# Shaping a minibinder against a putative Fur family regulator

The target was a putative Fur family transcriptional regulator from Chloroflexota, or possibly one domain of it: MSHSLHQSLAARGYRLTAARRAILDTLLDSGGHLTADELTDLVRGRSAGIGRMTVYRTLELLCGLGLLRPVYQGTGAAHYVLMHDGHHHHLVCSGCGRVIEFDECALGDLPARIAGRYGFRVEGHLLELYGVCVECS

The starting design was a 69-residue minibinder: GEEEEEEEELIKEELKEEVAGKFDKIENKFIKTIEKLKSSGASSSEIREKEREADEFFEFSMKVMKLLN

In silico complex, binder last:
């Protein structure tokens, strides 16, 4: 698996501090789709010196760079999801919270048609499907 | 121009990172104090009061970080 998240941050001139590295590693190892509090708990398990404020600031930085996006599921807390080349496709079980990433893009040429109609260069998209897995139905 | 604006944004972001780290160090001191109170058998009310103080500090930290944006 590519470690492009670390490279993307460094390529934009941001320092890859020990704290930022730990947070990025935790995001990649978990597969993403975490709240800020969940990420903080996981990061503290790896490095006890990293706190909530550093995690929140790193999430804001990554969102500003387009490497993460917040997704709201009606729980009040955003889940942060990894963007892969501007794309993200997840199935999310509303019963157990299970998250499955899939590669197939069902949108076909829709992004290109919309870009042409409204004068945009589309750089990516996010598709999340919500439902209930077999084990929760 | 554009190069100066990009450099200013990098400096601001690195400063915000440093400030966040300093707030984390203070929160970690609260966490350590709370752990000592628990291990020493302090009363529930004493522990809850220190936990409330830690929560108030975090809320303050969040407000400060929002102003820096």
């Amino acid at each position: 698996m590519s470690h492009s998240l670390h490279q993307s941050l460094a390529a934009r001139g941001y320092r890859l501090t020990a704290a930022r590295r730990a947070i990025l590693d935790t995001l990649l190892d978990s597969g993403g789709h975490l709240t800020a509090d969940e990420l903080t708990d996981l990061v503290r398990g790896r490095s006890a010196g990293i706190g909530r404020m550093t995690v929140y600031r790193t999430l804001e930085l990554l969102c500003g760079l387009g490497l993460l996006r917040p997704v709201y599921q009606g729980t009040g807390a955003a889940h942060y999801v990894l963007m892969h080349d501007g794309h993200h496709h997840h199935l999310v079980c509303s019963g157990c919270g299970r998250v499955i990433e899939f590669d197939e893009c069902a949108l076909g040429d829709l992004p290109a048609r919309i870009a042409g109609r409204y004068g945009f260069r589309v750089e990516g998209h996010l598709l999340e499907l919500y439902g209930v897995c077999v084990e929760c139905s | 121009g554009e190069e100066e604006e990009e450099e200013e944004e990098l400096i601001k972001e690195e400063l915000k990172e440093e400030v966040a780290g300093k707030f984390d160090k203070i929160e970690n001191k609260f966490i350590k104090t709370i752990e000592k109170l628990k291990s020493s058998g302090a009363s529930s009310s004493e522990i809850r009061e220190k936990e409330r103080e830690a929560d108030e500090f975090f809320e303050f930290s969040m407000k400060v970080m929002k102003l820096l944006n």

The target site was rich in arginine, including R15, R20, R44, R52 and R57. A target loop ending at G51 led into a helix that offered M53 and Y56 for nonpolar packing, and two binder helices lay against this surface. Nothing was measured at the bench; all structures and effects on binding were computed.

Each design was built from, and compared with, the best one so far, called the reference. Substituted positions always belong to the binder, and target residues are labelled as such.

## Around target R44 and R52

The first design changed I to V at position 31 and A to S at position 54. I31 had grazed target R44, while A54 had no consistent partner. The pair was predicted to strengthen binding, and this design became the reference. V31 still grazed target R44, and S54 now brushed target R52. A small hydroxyl group may suit that charged neighbourhood, but such faint contacts explained little.

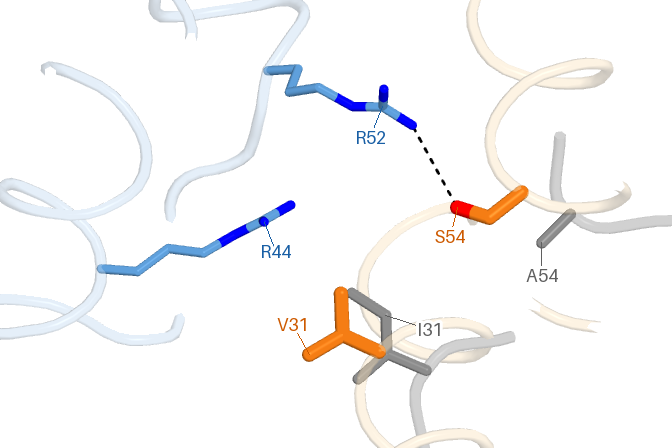
I to V at position 31 and A to S at position 54 near target R44 and R52, with old side chains gray, new ones orange and target residues blue. Only one of the repeated predictions is pictured each time, with dashes for its possible hydrogen bonds; the text follows the consensus of the predictions, so the two can differ.

The same lightly touching positions then changed again, V to D at position 31 and S to W at position 54. Predicted binding weakened greatly, and the binder could not be placed reliably on the target. Tryptophan may have been too bulky beside target R52, though the aspartate could also have contributed.

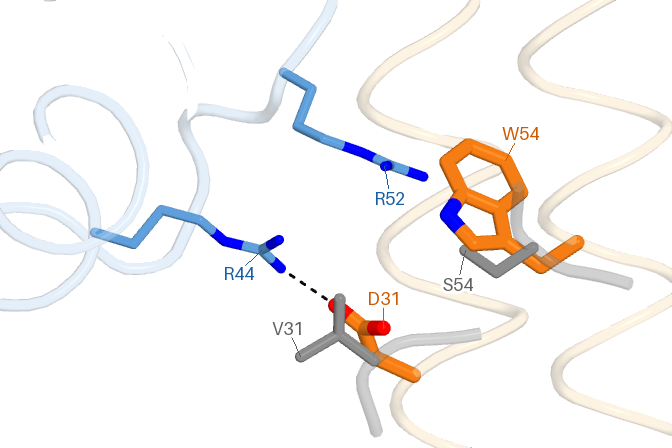
S to W at position 54 and V to D at position 31, with target R44 and R52.

## The target's M53 patch and its flanks

Next came F to L at position 23, S to N at position 54 and F to G at position 58. F23 had rested on target M53, S54 had brushed target R52, and F58 had covered target R52, M53 and Y56. This combination was predicted to weaken binding sharply. L23 and N54 kept comparable contacts, but G58 scarcely reached target R52, and binder D55 and M65 lost their partners. Removing the ring at position 58 probably left a hollow in the interface.

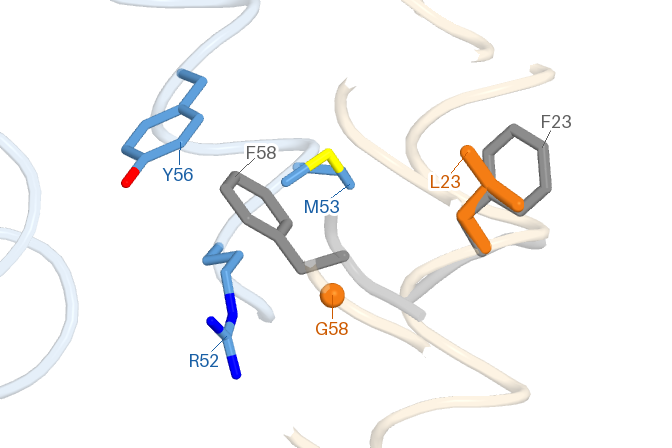
F to G at position 58 and F to L at position 23, with target R52, M53 and Y56.

Another design paired L to Y at position 10 with D to E at position 24. L10 had lain against target G13 and Y14; D24 had hydrogen-bonded to the backbone of target G51, M53 and T54, and to that threonine's side chain. Modelled binding weakened. Y10 found no lasting contact, and E24 lost the backbone bond to target T54. Aspartate is well suited to capping the exposed amides at the start of a helix, and glutamate may have been too long for that fit.

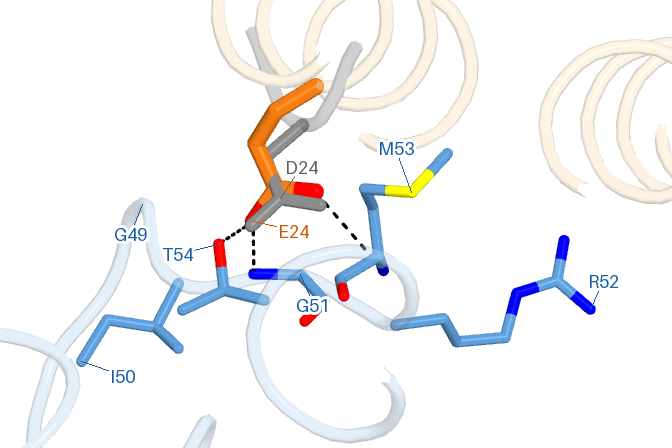
D to E at position 24 beside target residues G49 through T54.

E to K at position 17 was combined with M to F at position 65. E17 had formed a salt bridge with target R20, and M65 had leaned on target M53 and R57. Binding was predicted to weaken severely, and no dependable arrangement of the complex emerged. Placing a positive charge beside arginine was a plausible cause, although the rigid phenylalanine may also have fitted poorly.

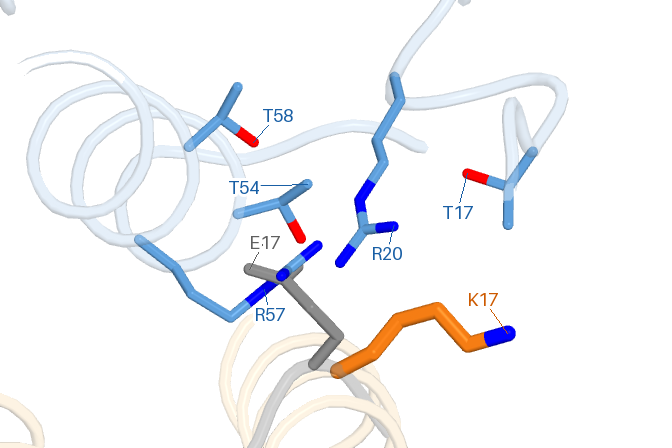
E to K at position 17, with target T17, R20, T54 and R57.

The following design carried F to I at position 23, V to A at position 31 and S to A at position 54. F23 had contacted target M53, while V31 and S54 had skimmed target R44 and R52, respectively. Together the substitutions were predicted to weaken binding. I23 still met target M53, but neither alanine held a contact, and binder E27 lost its salt bridge to target R44. The smaller side chains perhaps gave this region less support.

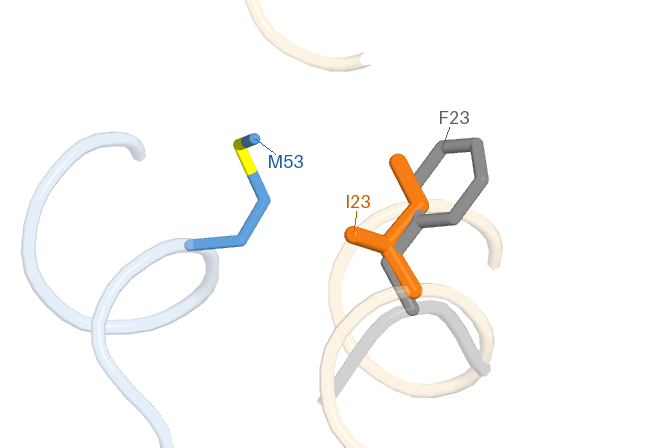
F to I at position 23 beside target M53.

## The arginine border and the target's Y14 loop

K to L at position 16, E to D at position 27 and S to Q at position 61 were made together. K16 had pressed against the like-charged target R57, E27 had bridged target R44 and R52, and S61 had grazed target M53. Predicted binding strengthened, and all three passed into the new reference. L16 lay against target R57, D27 kept the salt bridges, Q61 remained marginal, and binder N28 gained a hydrogen bond to target R44. Relief of charge repulsion or a better fit of the shorter acid could have helped; neither was tested alone.

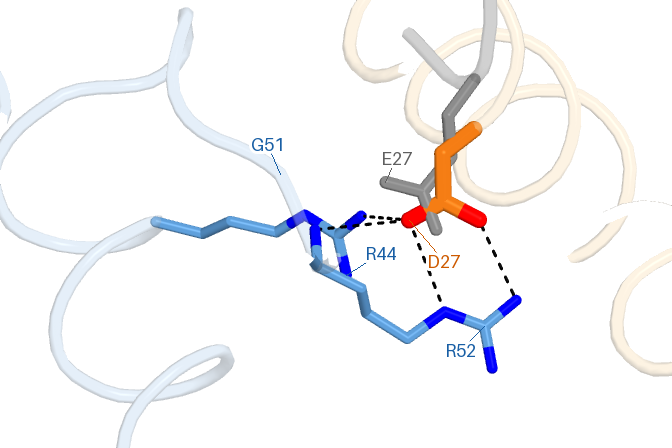
E to D at position 27, with target R44, G51 and R52.

The next substitutions were E to Q at position 14 and V to Q at position 31. E14 had formed a salt bridge with target R15, and V31 had only skimmed target R44. Computed binding was essentially unchanged, so the reference stayed. Q14 held no contact, whereas Q31 settled against target R44. The loss and gain may have cancelled, or both may have mattered little.

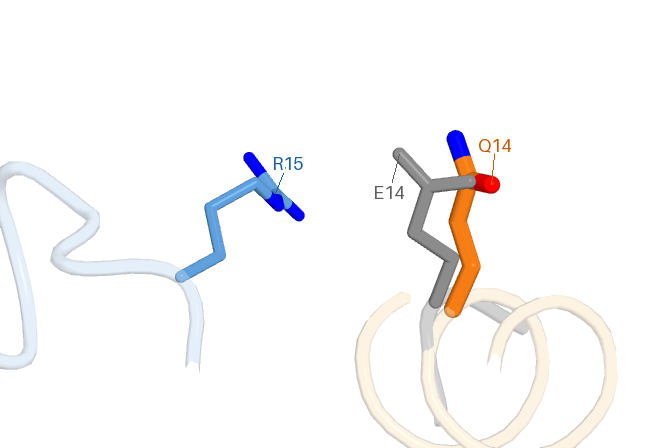
E to Q at position 14, with target R15.

L to F at position 10 came with F to D at position 23. In this reference, L10 had just reached target G13, and F23 had rested on target M53. A large weakening of binding was predicted. The new residues kept those partners, but binder D27 lost its packing and backbone hydrogen bond with target R52. Putting a carboxylate against methionine probably cost water contacts without offering a compensating charge.

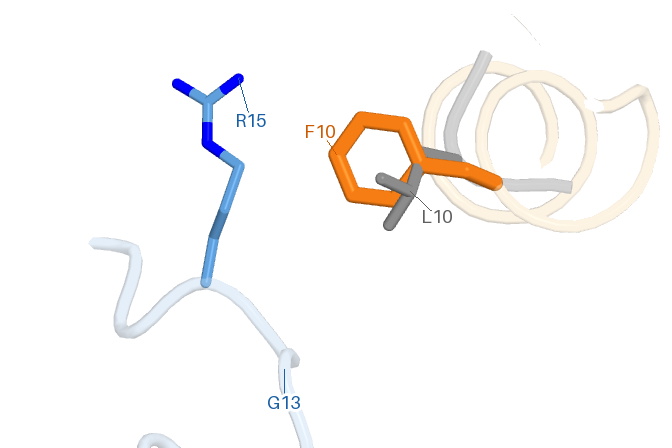
L to F at position 10, with target G13 and R15.

A further design changed E to D at position 13 and M to K at position 62. E13 had paired with target R20 and R57, and M62 had touched target M53. These substitutions were predicted to strengthen binding and were carried forward as the reference. D13 retained the salt bridges and added packing against target Y14, while K62 lay across target M53 and Y56. Lysine's long hydrocarbon stem can serve as a packing surface, so either substitution might have improved the fit.

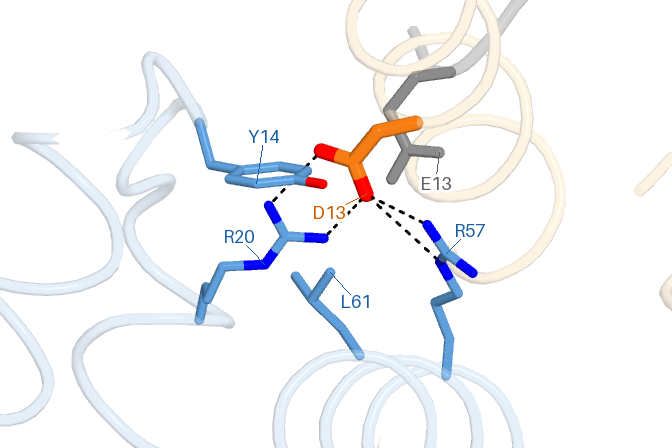
E to D at position 13 among target Y14, R20, R57 and L61.

## Along the binder's acidic face

D to P at position 27 was tried with M to F at position 65. D27 had engaged target R44 and R52, and M65 had contacted target M53 and R57. Modelled binding weakened drastically, with no trustworthy placement of the binder. Proline removed the charge and probably disturbed the helix. However, F65 had now appeared in two such designs and could have shared the blame.

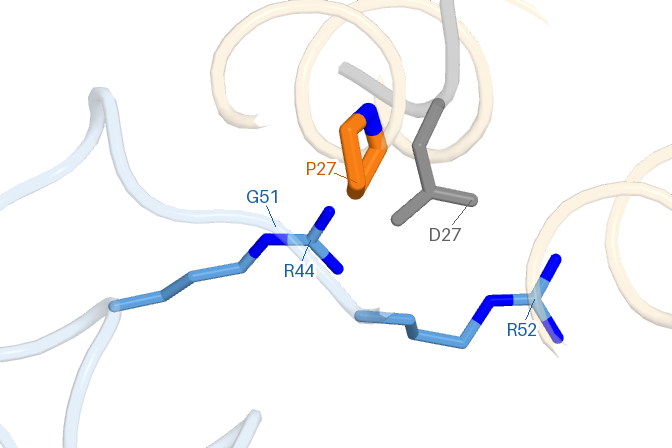
D to P at position 27, overlaid on the reference pose, with target R44, G51 and R52.

Then came D to Q at position 13, L to M at position 16 and A to V at position 20. D13 had contacted target Y14, R20 and R57, L16 had met target R57, and A20 had sat against target M53. The set was predicted to weaken binding. V20 reached target M53, T54 and R57, but Q13 disengaged, M16 made only glancing contact, and binder L10 lost its packing. The extra reach of valine apparently did not offset these losses.

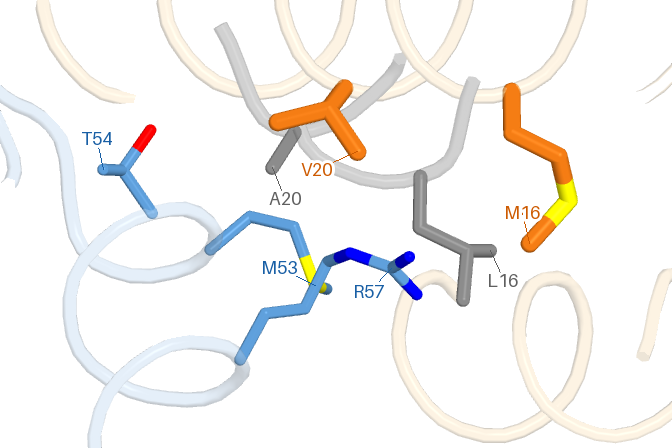
A to V at position 20 and L to M at position 16, with target M53, T54 and R57.

D to L at position 27 accompanied D to T at position 55. Both aspartates had formed salt bridges with target R52, and D27 also with target R44. Predicted binding was far weaker, and the geometry of the complex became uncertain. A likely reason was that target R52 had been deprived of its acidic partners.

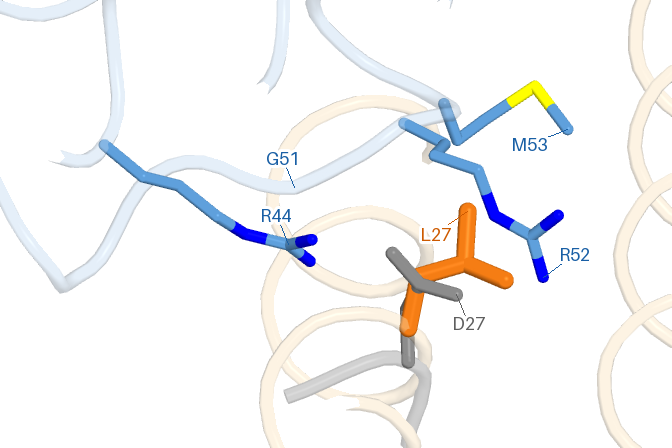
D to L at position 27, overlaid on the reference pose, with target R44, G51, R52 and M53.

Another design combined D to P at position 13 with D to E at position 27. D13 had bridged target R20 and R57, and D27 target R44 and R52. This pair was expected to weaken binding greatly. E27 preserved the aspartate's contacts, although binder N28 lost its bond to target R44. P13 held nothing, and binder L10 came away from target G13 and Y14, suggesting that proline did more of the damage.

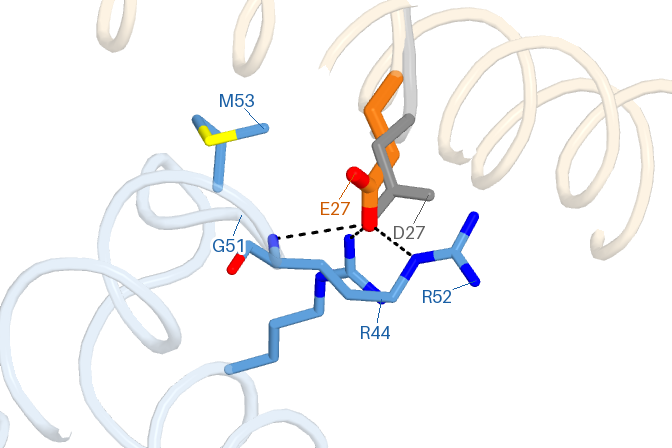
D to E at position 27, with target R44, G51, R52 and M53.

E to R at position 14, D to Y at position 24 and F to Y at position 58 followed. E14 had brushed target R15, D24 had capped the target helix, and F58 had covered target R52 and M53. The prediction was a steep weakening of binding. R14 had no stable partner, and Y58 packed as before. Y24 lay along target G49, I50 and G51 without the capping hydrogen bonds, whose loss seemed the likeliest cause.

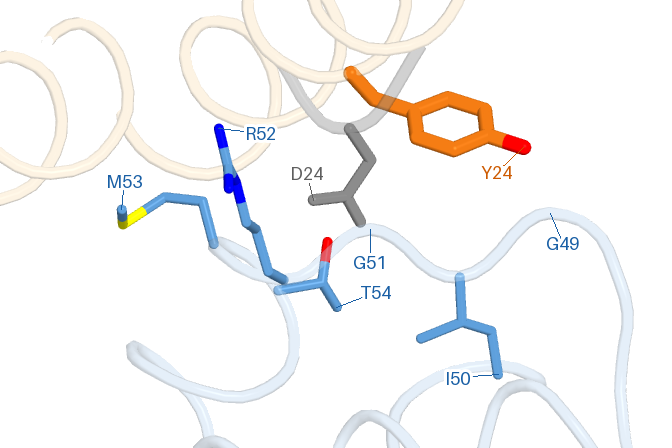
D to Y at position 24 beside target residues G49 through T54.

E to R at position 9 was paired with S to Q at position 44. E9 had skimmed target Y14 and R57, while S44 had no regular contact. Predicted binding stayed about level, and the reference was retained. R9 packed against target Y14 and hydrogen-bonded to it, while Q44 remained unengaged. Those added contacts did not explain the flat result.

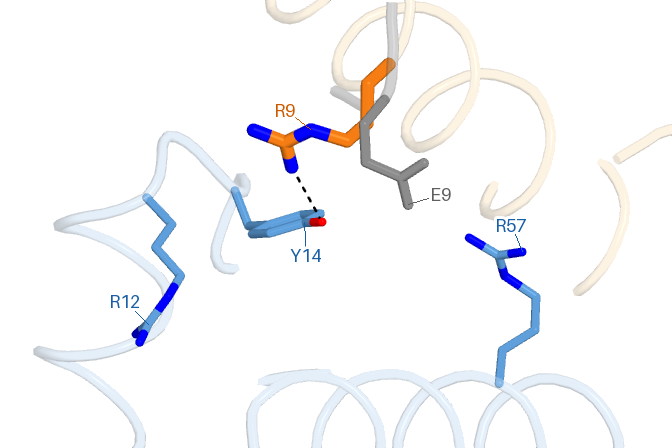
E to R at position 9, with target R12, Y14 and R57.

## The whole interface

The best design overall was the reference that introduced D13 and K62: GEEEEEEEELIKDELLEEVAGKFDKIDNKFVKTIEKLKSSGASSSEIREKERESDEFFEFQKKVMKLLN

It also carried L16, D27, V31, S54 and Q61 from earlier references. Its modelled interface was confident, and its substitutions together were predicted to strengthen binding greatly over the start.

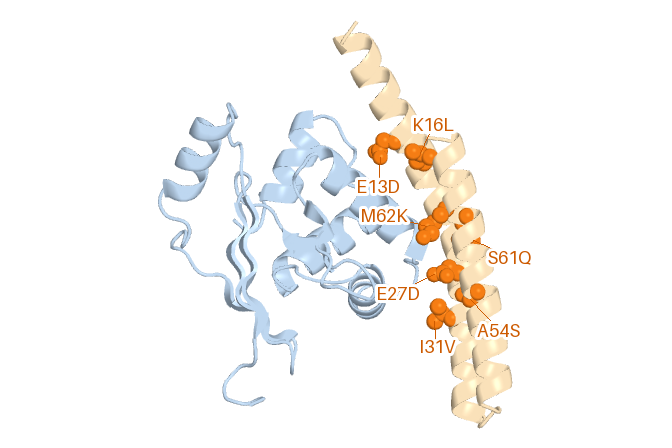
The final complex, with the target pale blue, the binder pale orange and side chains that differ from the start as orange spheres.

The predictions favored acidic side chains around a nonpolar centre, although no substitution was tested alone. Binder D24 capped the helix following target G51, D27 and D55 met target R52, and D27 and N28 held target R44. Binder D13 and E17 faced target R20, with D13 also reaching target R57. Around target M53, the favored binder residues were aromatic F23 and F58, small A20, and long, flexible K62 and M65. Leucines at positions 10 and 16 covered target Y14 and R57, respectively.

The predictions disfavored designs that put proline in the first helix, enlarged position 24, removed the acid at 13, 17 or 27, stripped the ring from 23 or 58, or placed phenylalanine at 65.